# Redesigning a nanobody against a Bacteroidia AhpC/TSA domain protein

The target was an alkyl hydroperoxide reductase subunit C/thiol specific antioxidant (AhpC/TSA) domain-containing protein from Bacteroidia.

Target sequence: MRTLFLILFLLITFAGSAQKPAETIPEFTFYKLDNTPFTNKNLPAGKQLFFVFFDVSCDHCHHTIKALSTHINEFEGISIYLITMDKKELLNRFFNEYGKNLVTKRNVLILQDLKNLFIKQFGPRKYPSVFLYSSSKKLIRYSDEDEHLEKFLKIVNGTDN

Starting nanobody sequence: QVQLVESGGGLVQAGGSLRLSCAASGSIYRLFFIGWYRQAPGKQRDFLAVIDINGDTKYADSVKGRFTISRDNAKNTAYLQMNSLKVEDTAVYYCAASLFTPDDLDYWGQGTQVTVSS

Co-folded model of the target and the binder:
């Protein structure tokens, strides 16, 4: 496996942009469940922005979404974007099972990455990946570790930075 | 969990062509990157080509113009079309895949032998 890394290092110009969590929110186009586009222009001003990248088949994603659903009232001050490459036919069952409290919240939006661009644009390293951006769209914290939603709660509620 | 199975290897005359297939099974995720590698006896494993889920490709300089990687997302399968084969292309060819980065491949196939005779 070390030989593969040497070859890929010679191709550094190819891989350099896609391998780090994005330090600022990149230009994006995702889609609401009614197929209307959602872009950077639709982001609210003056709020922290919480992006959760998930897959419906991922056990760790089930756990994270369920935890977010359980604690959703502690996130009322921020905008939450649940991003997936999954087809919408799978999402109703998924959220009924794991995210029942999320689908009715005004600060939560489910977005489909229909063009498969999130991975290259935002640079997640695992399922799930969580990105918290400031109101100036700068990355505050990225996590791809299980069960660390509590660290984000402390930051969002102003108790730990 | 994820199983990658290569097929299409064998013996071919120099100047000939061969098409390798890599069938992915058991994956509960969409495999974002799929690539091909090879290892000749006594040598290190070499990168050949990688393709992402949108069809964007990269090739090693040594095979550019002779090898073509493609994928069929509906069949969860990737292909390596190898043209103008040389004796130096004799190796075990491996399929590999990852979810997030082409630099760290998470899954590897068992490999298939390709032998190019003069």
């Amino acid at each position: 496996m070390r030989t593969l890394f040497l070859i890929l290092f010679l191709l550094i110009t190819f891989a350099g942009s896609a391998q780090k969590p994005a330090e600022t929110i990149p230009e994006f186009t995702f889609y609401k469940l009614d197929n209307t586009p959602f872009t950077n222009k639709n982001l609210p001003a003056g709020k922290q922005l919480f992006f959760v990248f998930f897959d419906v088949s991922c056990d760790h994603c089930h756990h994270t979404i369920k935890a977010l659903s359980t604690h959703i009232n502690e996130f009322e001050g921020i905008s939450i974007y649940l991003i997936t490459m999954d087809k919408k036919e799978l999402l109703n069952r998924f959220f009924n099972e794991y995210g029942k409290n999320l689908v009715t919240k005004r600060n939560v939006l489910i977005l489909q990455d229909l063009k498969n661009l999130f991975i290259k644009q935002f640079g997640p390293r695992k399922y799930p990946s969580v990105f918290l951006y400031s109101s100036s769209k700068k990355l505050i914290r990225y996590s791809d570790e299980d069960e660390h939603l509590e660290k984000f709660l402390k930051i969002v509620n102003g108790t730990d930075n | 969990q994820v199983q990658l199975v290569e097929s299409g290897g064998g013996l071919v005359q120099a100047g000939g062509s061969l098409r390798l297939s890599c069938a992915a099974s058991g994956s509960i995720y969409r495999l974002f990157f799929i690539g091909w590698y090879r290892q000749a006896p006594g040598k290190q494993r070499d990168f050949l080509a990688v393709i992402d889920i949108n069809g964007d490709t990269k090739y090693a300089d040594s095979v550019k113009g002779r090898f073509t990687i493609s994928r069929d997302n509906a069949k969860n399968t990737a292909y390596l079309q190898m043209n103008s084969l040389k004796v130096e292309d004799t190796a075990v060819y491996y399929c590999a895949a990852s979810l997030f980065t082409p630099d760290d491949l998470d899954y590897w196939g068992q490999g298939t032998q390709v032998t190019v005779s003069s």

Residues are numbered sequentially along each chain, not by an antibody scheme. All structures and outcomes here were computed, and none was measured.

The site was mostly loops, with a helical stretch carrying target Ile119 and Lys120. The nanobody's CDR1 lay against target Asp55, Ser57, Met85 and Ile119. CDR2 made polar contacts with target Lys115, Asn116 and Lys120, while CDR3 reached target Gln19 and the Pro124–Tyr127 loop.

Each round made replacements in the reference, meaning the best design so far, initially the starting nanobody. Replaced positions always belong to the binder.

## Round 1: Phe32→Leu and Asn54→Gln

For the binder carrying Phe32→Leu and Asn54→Gln, predicted association was strongly disfavored relative to the reference, and no reliable pose emerged. Phe32 had rested against target Met85, Asn116, Ile119 and Lys120, while Asn54 hydrogen-bonded to target Lys115 and Asn116. Leucine lacks the broad ring and glutamine places its amide farther out, so either could have spoiled the fit. Neither was kept.

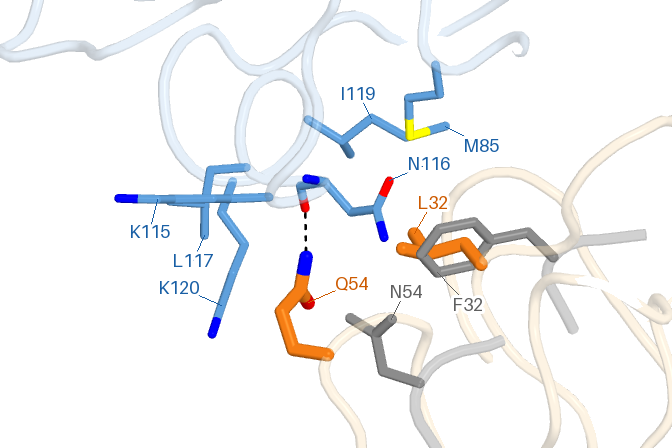
Phe32→Leu and Asn54→Gln near target Met85, Lys115, Asn116 and Ile119, with old side chains gray, new ones orange and target residues blue. In every panel, a dashed line is a polar contact in that particular model; the text counts only contacts that most of the models share.

## Round 2: Arg30→Glu and Asp56→Glu

Once Arg30→Glu and Asp56→Glu were introduced, the predicted interaction persisted about unaltered, and the reference stood. The pose shifted. Arg30 had hydrogen-bonded to target Asn116 and the Met85 backbone, whereas Glu30 only grazed Met85. Glu56 preserved the salt bridge to target Lys120. Tolerance of this charge reversal suggested that a positive charge at position 30 was dispensable here.

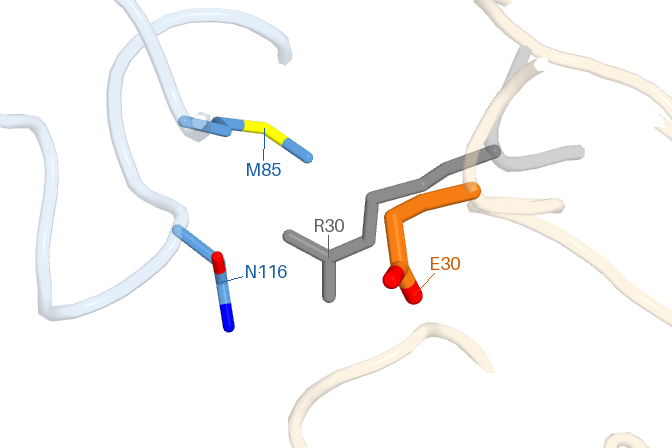
Arg30→Glu beside target Met85 and Asn116.

## Round 3: Phe100→Val and Thr101→Ser

In the Phe100→Val, Thr101→Ser variant, predicted recognition was better, and it became the reference. Val100 gave up target Phe53 but still met Ile119 and Pro124–Tyr127. Position 101 moved from target Gln19 to Arg125. In the shifted pose, binder Arg30 formed a salt bridge with target Asp55, and binder Phe47 reached target Phe14. The smaller side chains may together have let the nanobody settle differently.

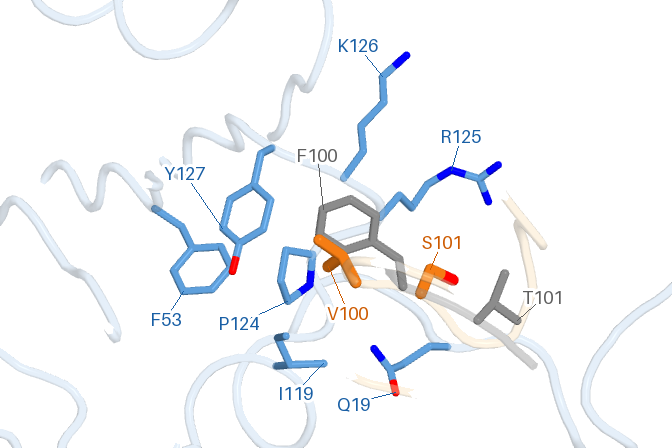
Phe100→Val and Thr101→Ser with target Gln19, Phe53, Ile119 and Pro124–Tyr127.

## Round 4: Tyr29→Phe and Val100→Leu

Upon Tyr29→Phe and Val100→Leu, the complex was predicted to form far less readily, with no dependable pose, and both were dropped. Tyr29 had touched target Ser57 and Cys58, and phenylalanine removed its hydroxyl. Leucine branches farther from the backbone than valine and may have fitted poorly against target Pro124–Tyr127. Size alone was an unlikely explanation, since the larger Phe100 had once fitted there.

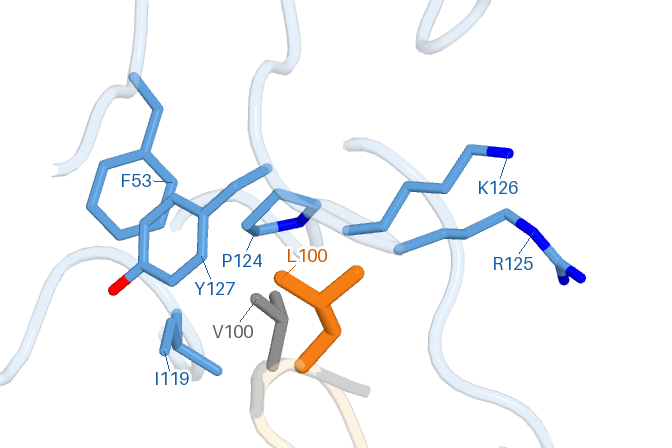
Val100→Leu, laid onto the earlier design's pose, among target Phe53, Ile119 and Pro124–Tyr127.

## Round 5: Ile53→Thr and Asn54→Glu

Under Ile53→Thr and Asn54→Glu, predicted binding was much worse, and the reference remained. No trustworthy pose was found. Ile53 had leaned on target Asn116, while Asn54 hydrogen-bonded to that residue and the target Lys115 backbone. Threonine offers less nonpolar surface, and glutamate cannot donate a side-chain hydrogen bond as asparagine does. Either loss could have loosened CDR2.

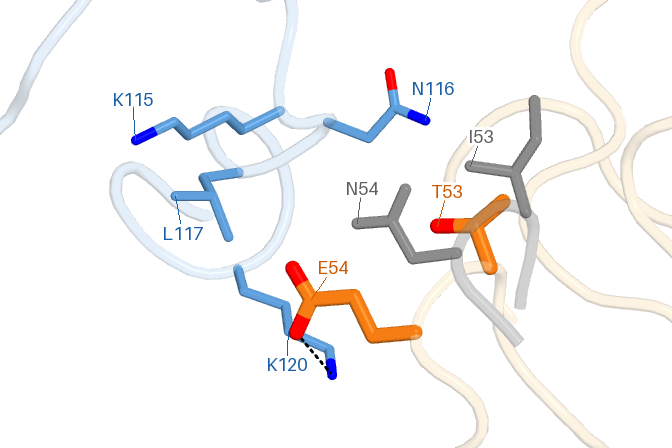
Ile53→Thr and Asn54→Glu near target Lys115, Asn116 and Lys120.

## Round 6: Ile28→Ser, Tyr29→Thr and Phe32→Tyr

For the binder carrying Ile28→Ser, Tyr29→Thr and Phe32→Tyr, predicted association was favored over the reference, and all three were carried forward. Position 28 lost only a faint contact with target Ser57, to which Thr29 now hydrogen-bonded. Tyr32 kept the old ring's neighbors and added a hydrogen bond to the target Asn116 backbone. Binder Arg30 also bonded to the target Met85 backbone. These polar contacts plausibly helped, though no single replacement could be credited.

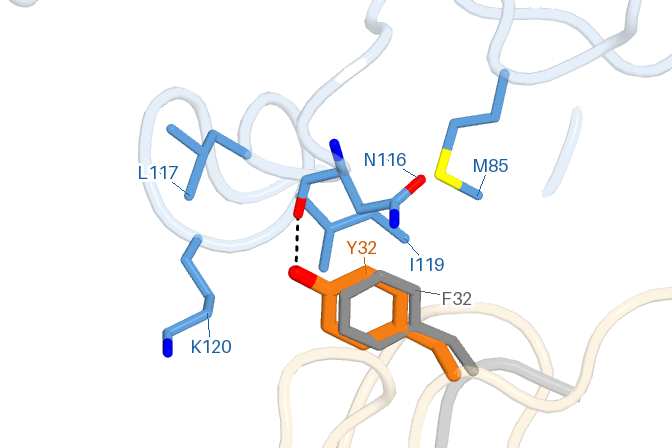
Phe32→Tyr among target Met85, Asn116, Ile119 and Lys120.

## Round 7: Arg30→Met and Tyr32→Asp

Once Arg30→Met and Tyr32→Asp were introduced, the predicted interaction weakened sharply, leaving no credible pose, and the pair was discarded. Methionine could not reproduce Arg30's bond to the target Met85 backbone or its salt bridge, by then with target Asp86. Aspartate put a short, charged group where a ring had covered target Met85 and Ile119. Given the earlier tolerance of Glu30, position 32 was the likelier cause.

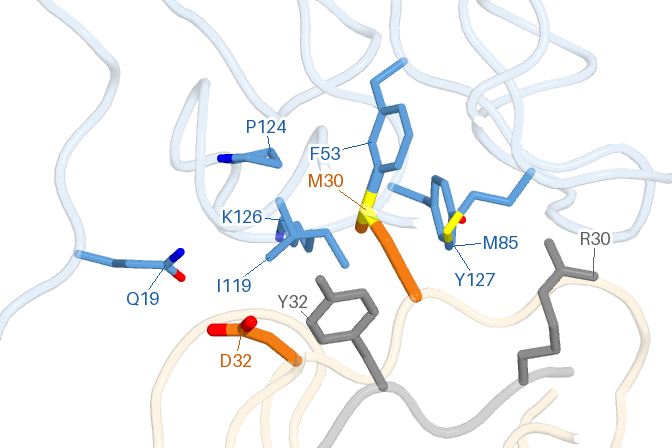
Arg30→Met and Tyr32→Asp with target Met85, Ile119 and Tyr127.

## Round 8: Ile53→Leu and Asp103→Ser

In the Ile53→Leu, Asp103→Ser variant, predicted recognition was essentially intact, and the reference was retained. Leu53 met target Asn116 as isoleucine had. Ser103 lost aspartate's hydrogen bond to the target Gln19 backbone and only brushed that loop. Binder Lys58 and Ala96 gained contacts with target Ala15 and Phe14, respectively, which may have compensated.

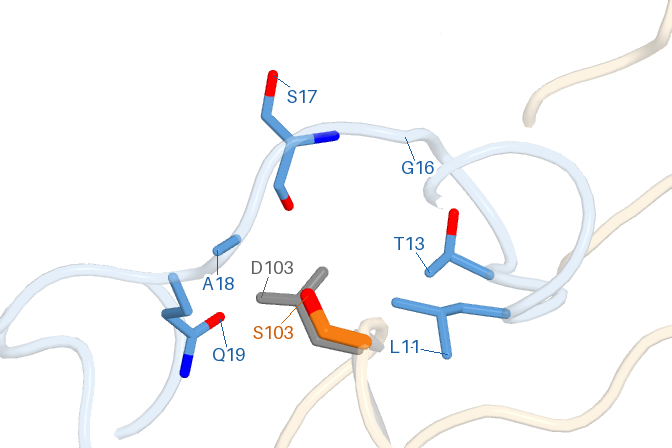
Asp103→Ser beside target Thr13, Ser17, Ala18 and Gln19.

## Round 9: Arg30→Lys and Leu105→Ala

Upon Arg30→Lys and Leu105→Ala, the complex was predicted to form more readily, making this the new reference. Lys30 kept the bond to the target Met85 backbone but not the salt bridge to Asp86. Ala105 retained target Phe14 and released Ile12. Binder Phe33 gained target Ile119, while binder Thr29 lost its bond to target Ser57. With so much given up, the contacts did not clearly explain the gain.

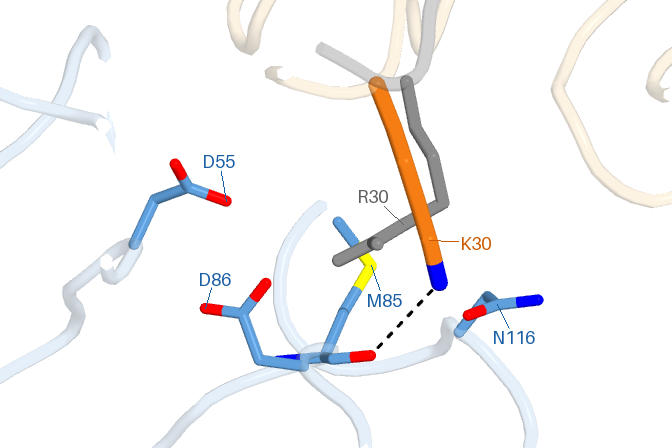
Arg30→Lys near target Asp55, Met85, Asp86 and Asn116.

## Round 10: Thr29→His and Tyr32→Phe

Under Thr29→His and Tyr32→Phe, predicted binding was worse, and neither was adopted. In the reference, Thr29 hydrogen-bonded to target Asp55 and touched Tyr127, but His29 found no lasting partner. Phe32 preserved the ring contacts while losing the bond to the target Asn116 backbone. Both replacements removed a hydroxyl, so the lost hydrogen bonds were a reasonable explanation.

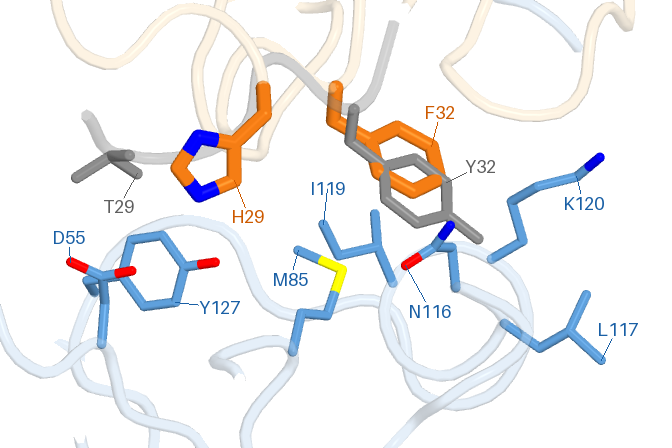
Thr29→His and Tyr32→Phe with target Asp55, Met85, Asn116 and Tyr127.

## Round 11: Thr29→Phe, Tyr32→Lys and Val100→Leu

For the binder carrying Thr29→Phe, Tyr32→Lys and Val100→Leu, predicted association was heavily disfavored, and the reference stayed. No convincing pose emerged. Phenylalanine could not supply Thr29's bond to target Asp55, and Lys32 would have brought positive charge near target Lys120. Phe29 and Leu100 had also appeared together in round 4, so their effects remained inseparable.

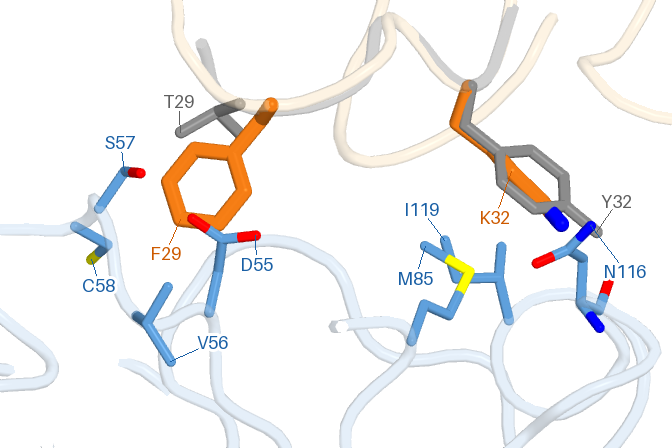
Thr29→Phe and Tyr32→Lys, laid onto the earlier design's pose, near target Asp55, Ser57, Met85 and Asn116.

## Round 12: Phe33→Asn, Ala96→Pro and Val100→Ile

Once Phe33→Asn, Ala96→Pro and Val100→Ile were introduced, the predicted interaction weakened greatly, and none was kept. Asn33 lost the contact with target Ile119, and the unchanged binder Tyr32 came away from target Met85 and Asn116. Pro96 pressed more fully against target Phe14, and Ile100 added target Phe53 to valine's neighbors. Those gains apparently could not offset the disturbance of CDR1.

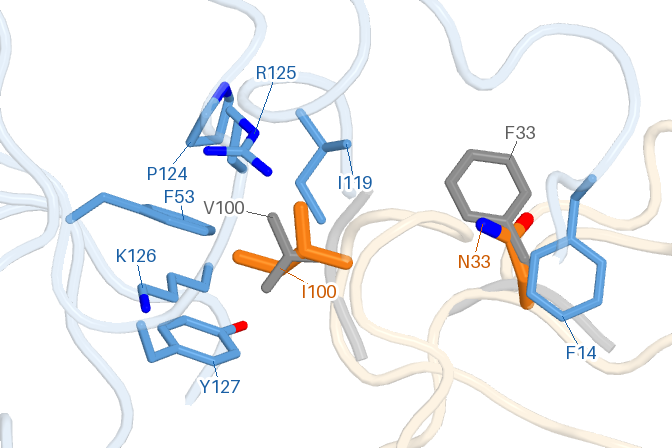
Phe33→Asn and Val100→Ile with target Phe14, Phe53, Ile119 and Pro124–Tyr127.

## Round 13: Tyr32→Gln, Ile53→His and Asp103→Phe

In the Tyr32→Gln, Ile53→His, Asp103→Phe variant, predicted recognition was far poorer, with no reliable pose, and the reference held. Glutamine could hydrogen-bond but lacked tyrosine's flat surface. Histidine put a polar ring where isoleucine had met target Asn116, and phenylalanine could not copy Asp103's bond to the target Gln19 backbone. Any of these might have contributed.

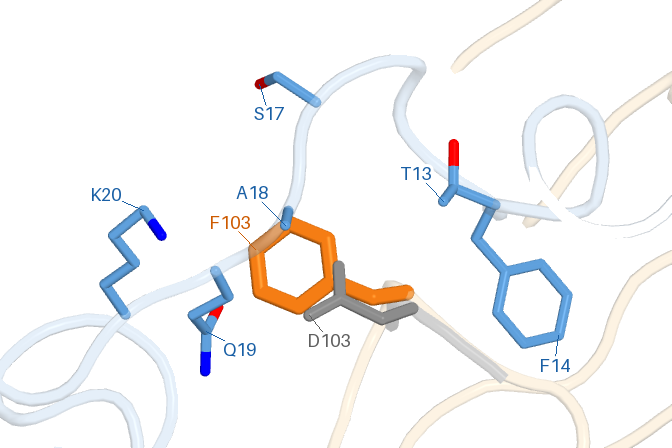
Asp103→Phe, laid onto the earlier design's pose, beside target Ser17, Ala18 and Gln19.

## Round 14: Tyr32→Glu, Asp56→Leu and Asp103→Tyr

Upon Tyr32→Glu, Asp56→Leu and Asp103→Tyr, the complex was predicted to form much less readily, and all were set aside. The pose could not be established. Position 32 again lost its ring, while Leu56 removed the charge that aspartate and glutamate had both offered target Lys120. Tyr103 may also have crowded target Ala18 and Gln19.

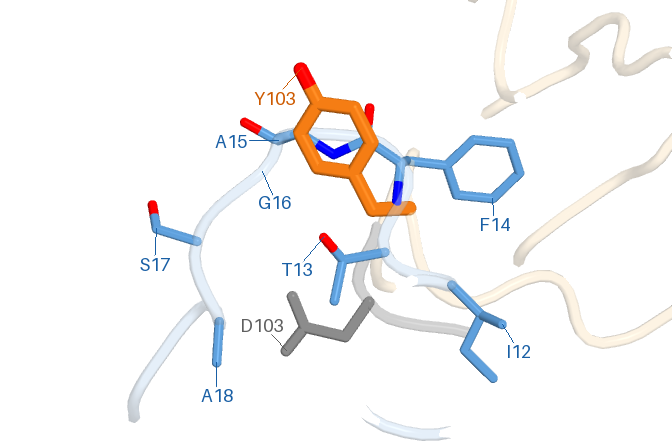
Asp103→Tyr, laid onto the earlier design's pose, near target Thr13, Phe14, Ser17 and Ala18.

## Round 15: Asp52→Gly and Asp103→Thr

Under Asp52→Gly and Asp103→Thr, predicted binding was worse, leaving the reference in place. Glycine abolished position 52's salt bridge to target Lys120, while Thr103 still hydrogen-bonded to target Gln19. Binder Lys30 gained a bond to target Asn116, but binder Asn54 lost its own, and binder Tyr32 and Ser101 slipped from target Lys120 and Arg125, respectively. Since Ser103 had been tolerated, the missing salt bridge seemed the likelier cause.

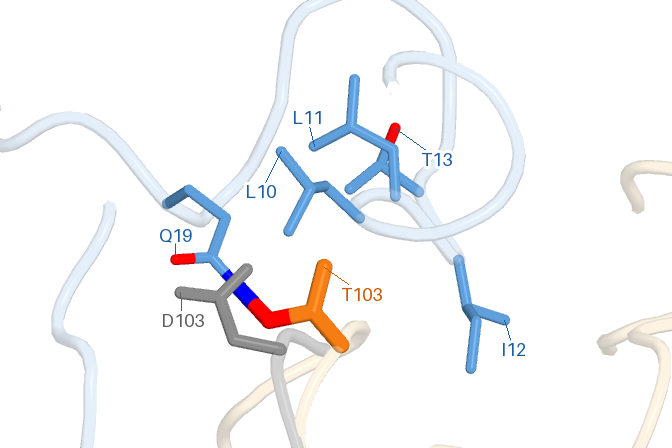
Asp103→Thr, with the old binder laid onto the new pose, near target Ile12, Thr13 and Gln19.

## Round 16: Tyr32→Val and Gly35→Tyr

For the binder carrying Tyr32→Val and Gly35→Tyr, predicted association was disfavored, and neither was retained. Of tyrosine's partners, Val32 reached only target Ile119. Gly35 had skimmed target Phe14, but Tyr35 made no stable contact. The pose shifted, separating binder Phe33 from target Ile119 and binder Ala105 from target Phe14. Valine was probably too small, and the added bulk at 35 may have contributed.

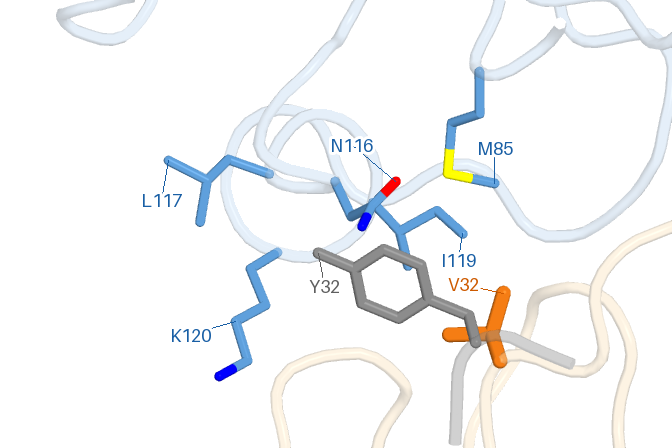
Tyr32→Val among target Met85, Asn116, Ile119 and Lys120.

## The final design

The best design was that of round 9, carrying Ile28→Ser, Tyr29→Thr, Arg30→Lys, Phe32→Tyr, Phe100→Val, Thr101→Ser and Leu105→Ala. Its interface was confidently modelled, and its predicted binding was far better than the starting nanobody's.

Final sequence: QVQLVESGGGLVQAGGSLRLSCAASGSSTKLYFIGWYRQAPGKQRDFLAVIDINGDTKYADSVKGRFTISRDNAKNTAYLQMNSLKVEDTAVYYCAASLVSPDDADYWGQGTQVTVSS

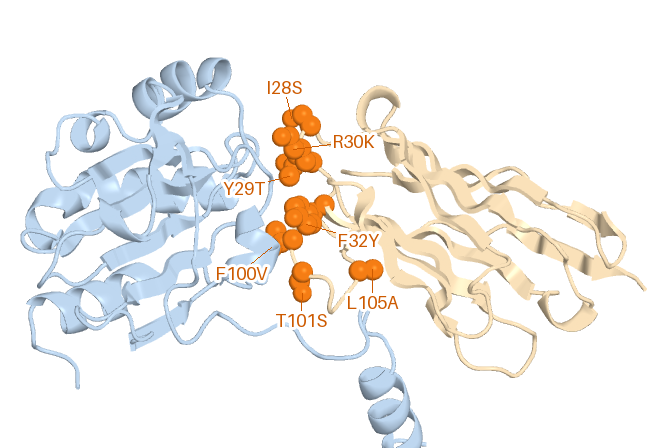
The whole final complex, with the target pale blue, the binder pale orange and side chains differing from the start as orange spheres.

## What this target wants from a binder

Because replacements always came in groups, these preferences are inferences. The predictions favored an aromatic ring at binder position 32, preferably tyrosine, covering target Met85, Ile119 and Lys120 and bonding to the Asn116 backbone. Every non-aromatic replacement there belonged to a poorer design. Nearby, they favored binder Phe33 against target Ile119, a small hydroxyl-bearing residue at 29 facing target Asp55, and lysine at 30, although that position was more forgiving.

In CDR2, they favored acidic side chains at 52 and 56 around target Lys120, with isoleucine or leucine at 53 and asparagine at 54 against target Asn116. In CDR3, they favored compact Val100 and Ser101 along the target's Pro124–Tyr127 loop, and aspartate or serine at 103 near target Gln19. Binder Tyr37, Phe47, Val50 and Ala105 completed the modelled interface around target Phe14.

The predictions discouraged designs that removed the ring at 32 or 33, neutralized the acids facing target Lys120, lengthened the side chain at 54, combined Phe29 with Leu100, or placed bulky aromatics at 35 or 103.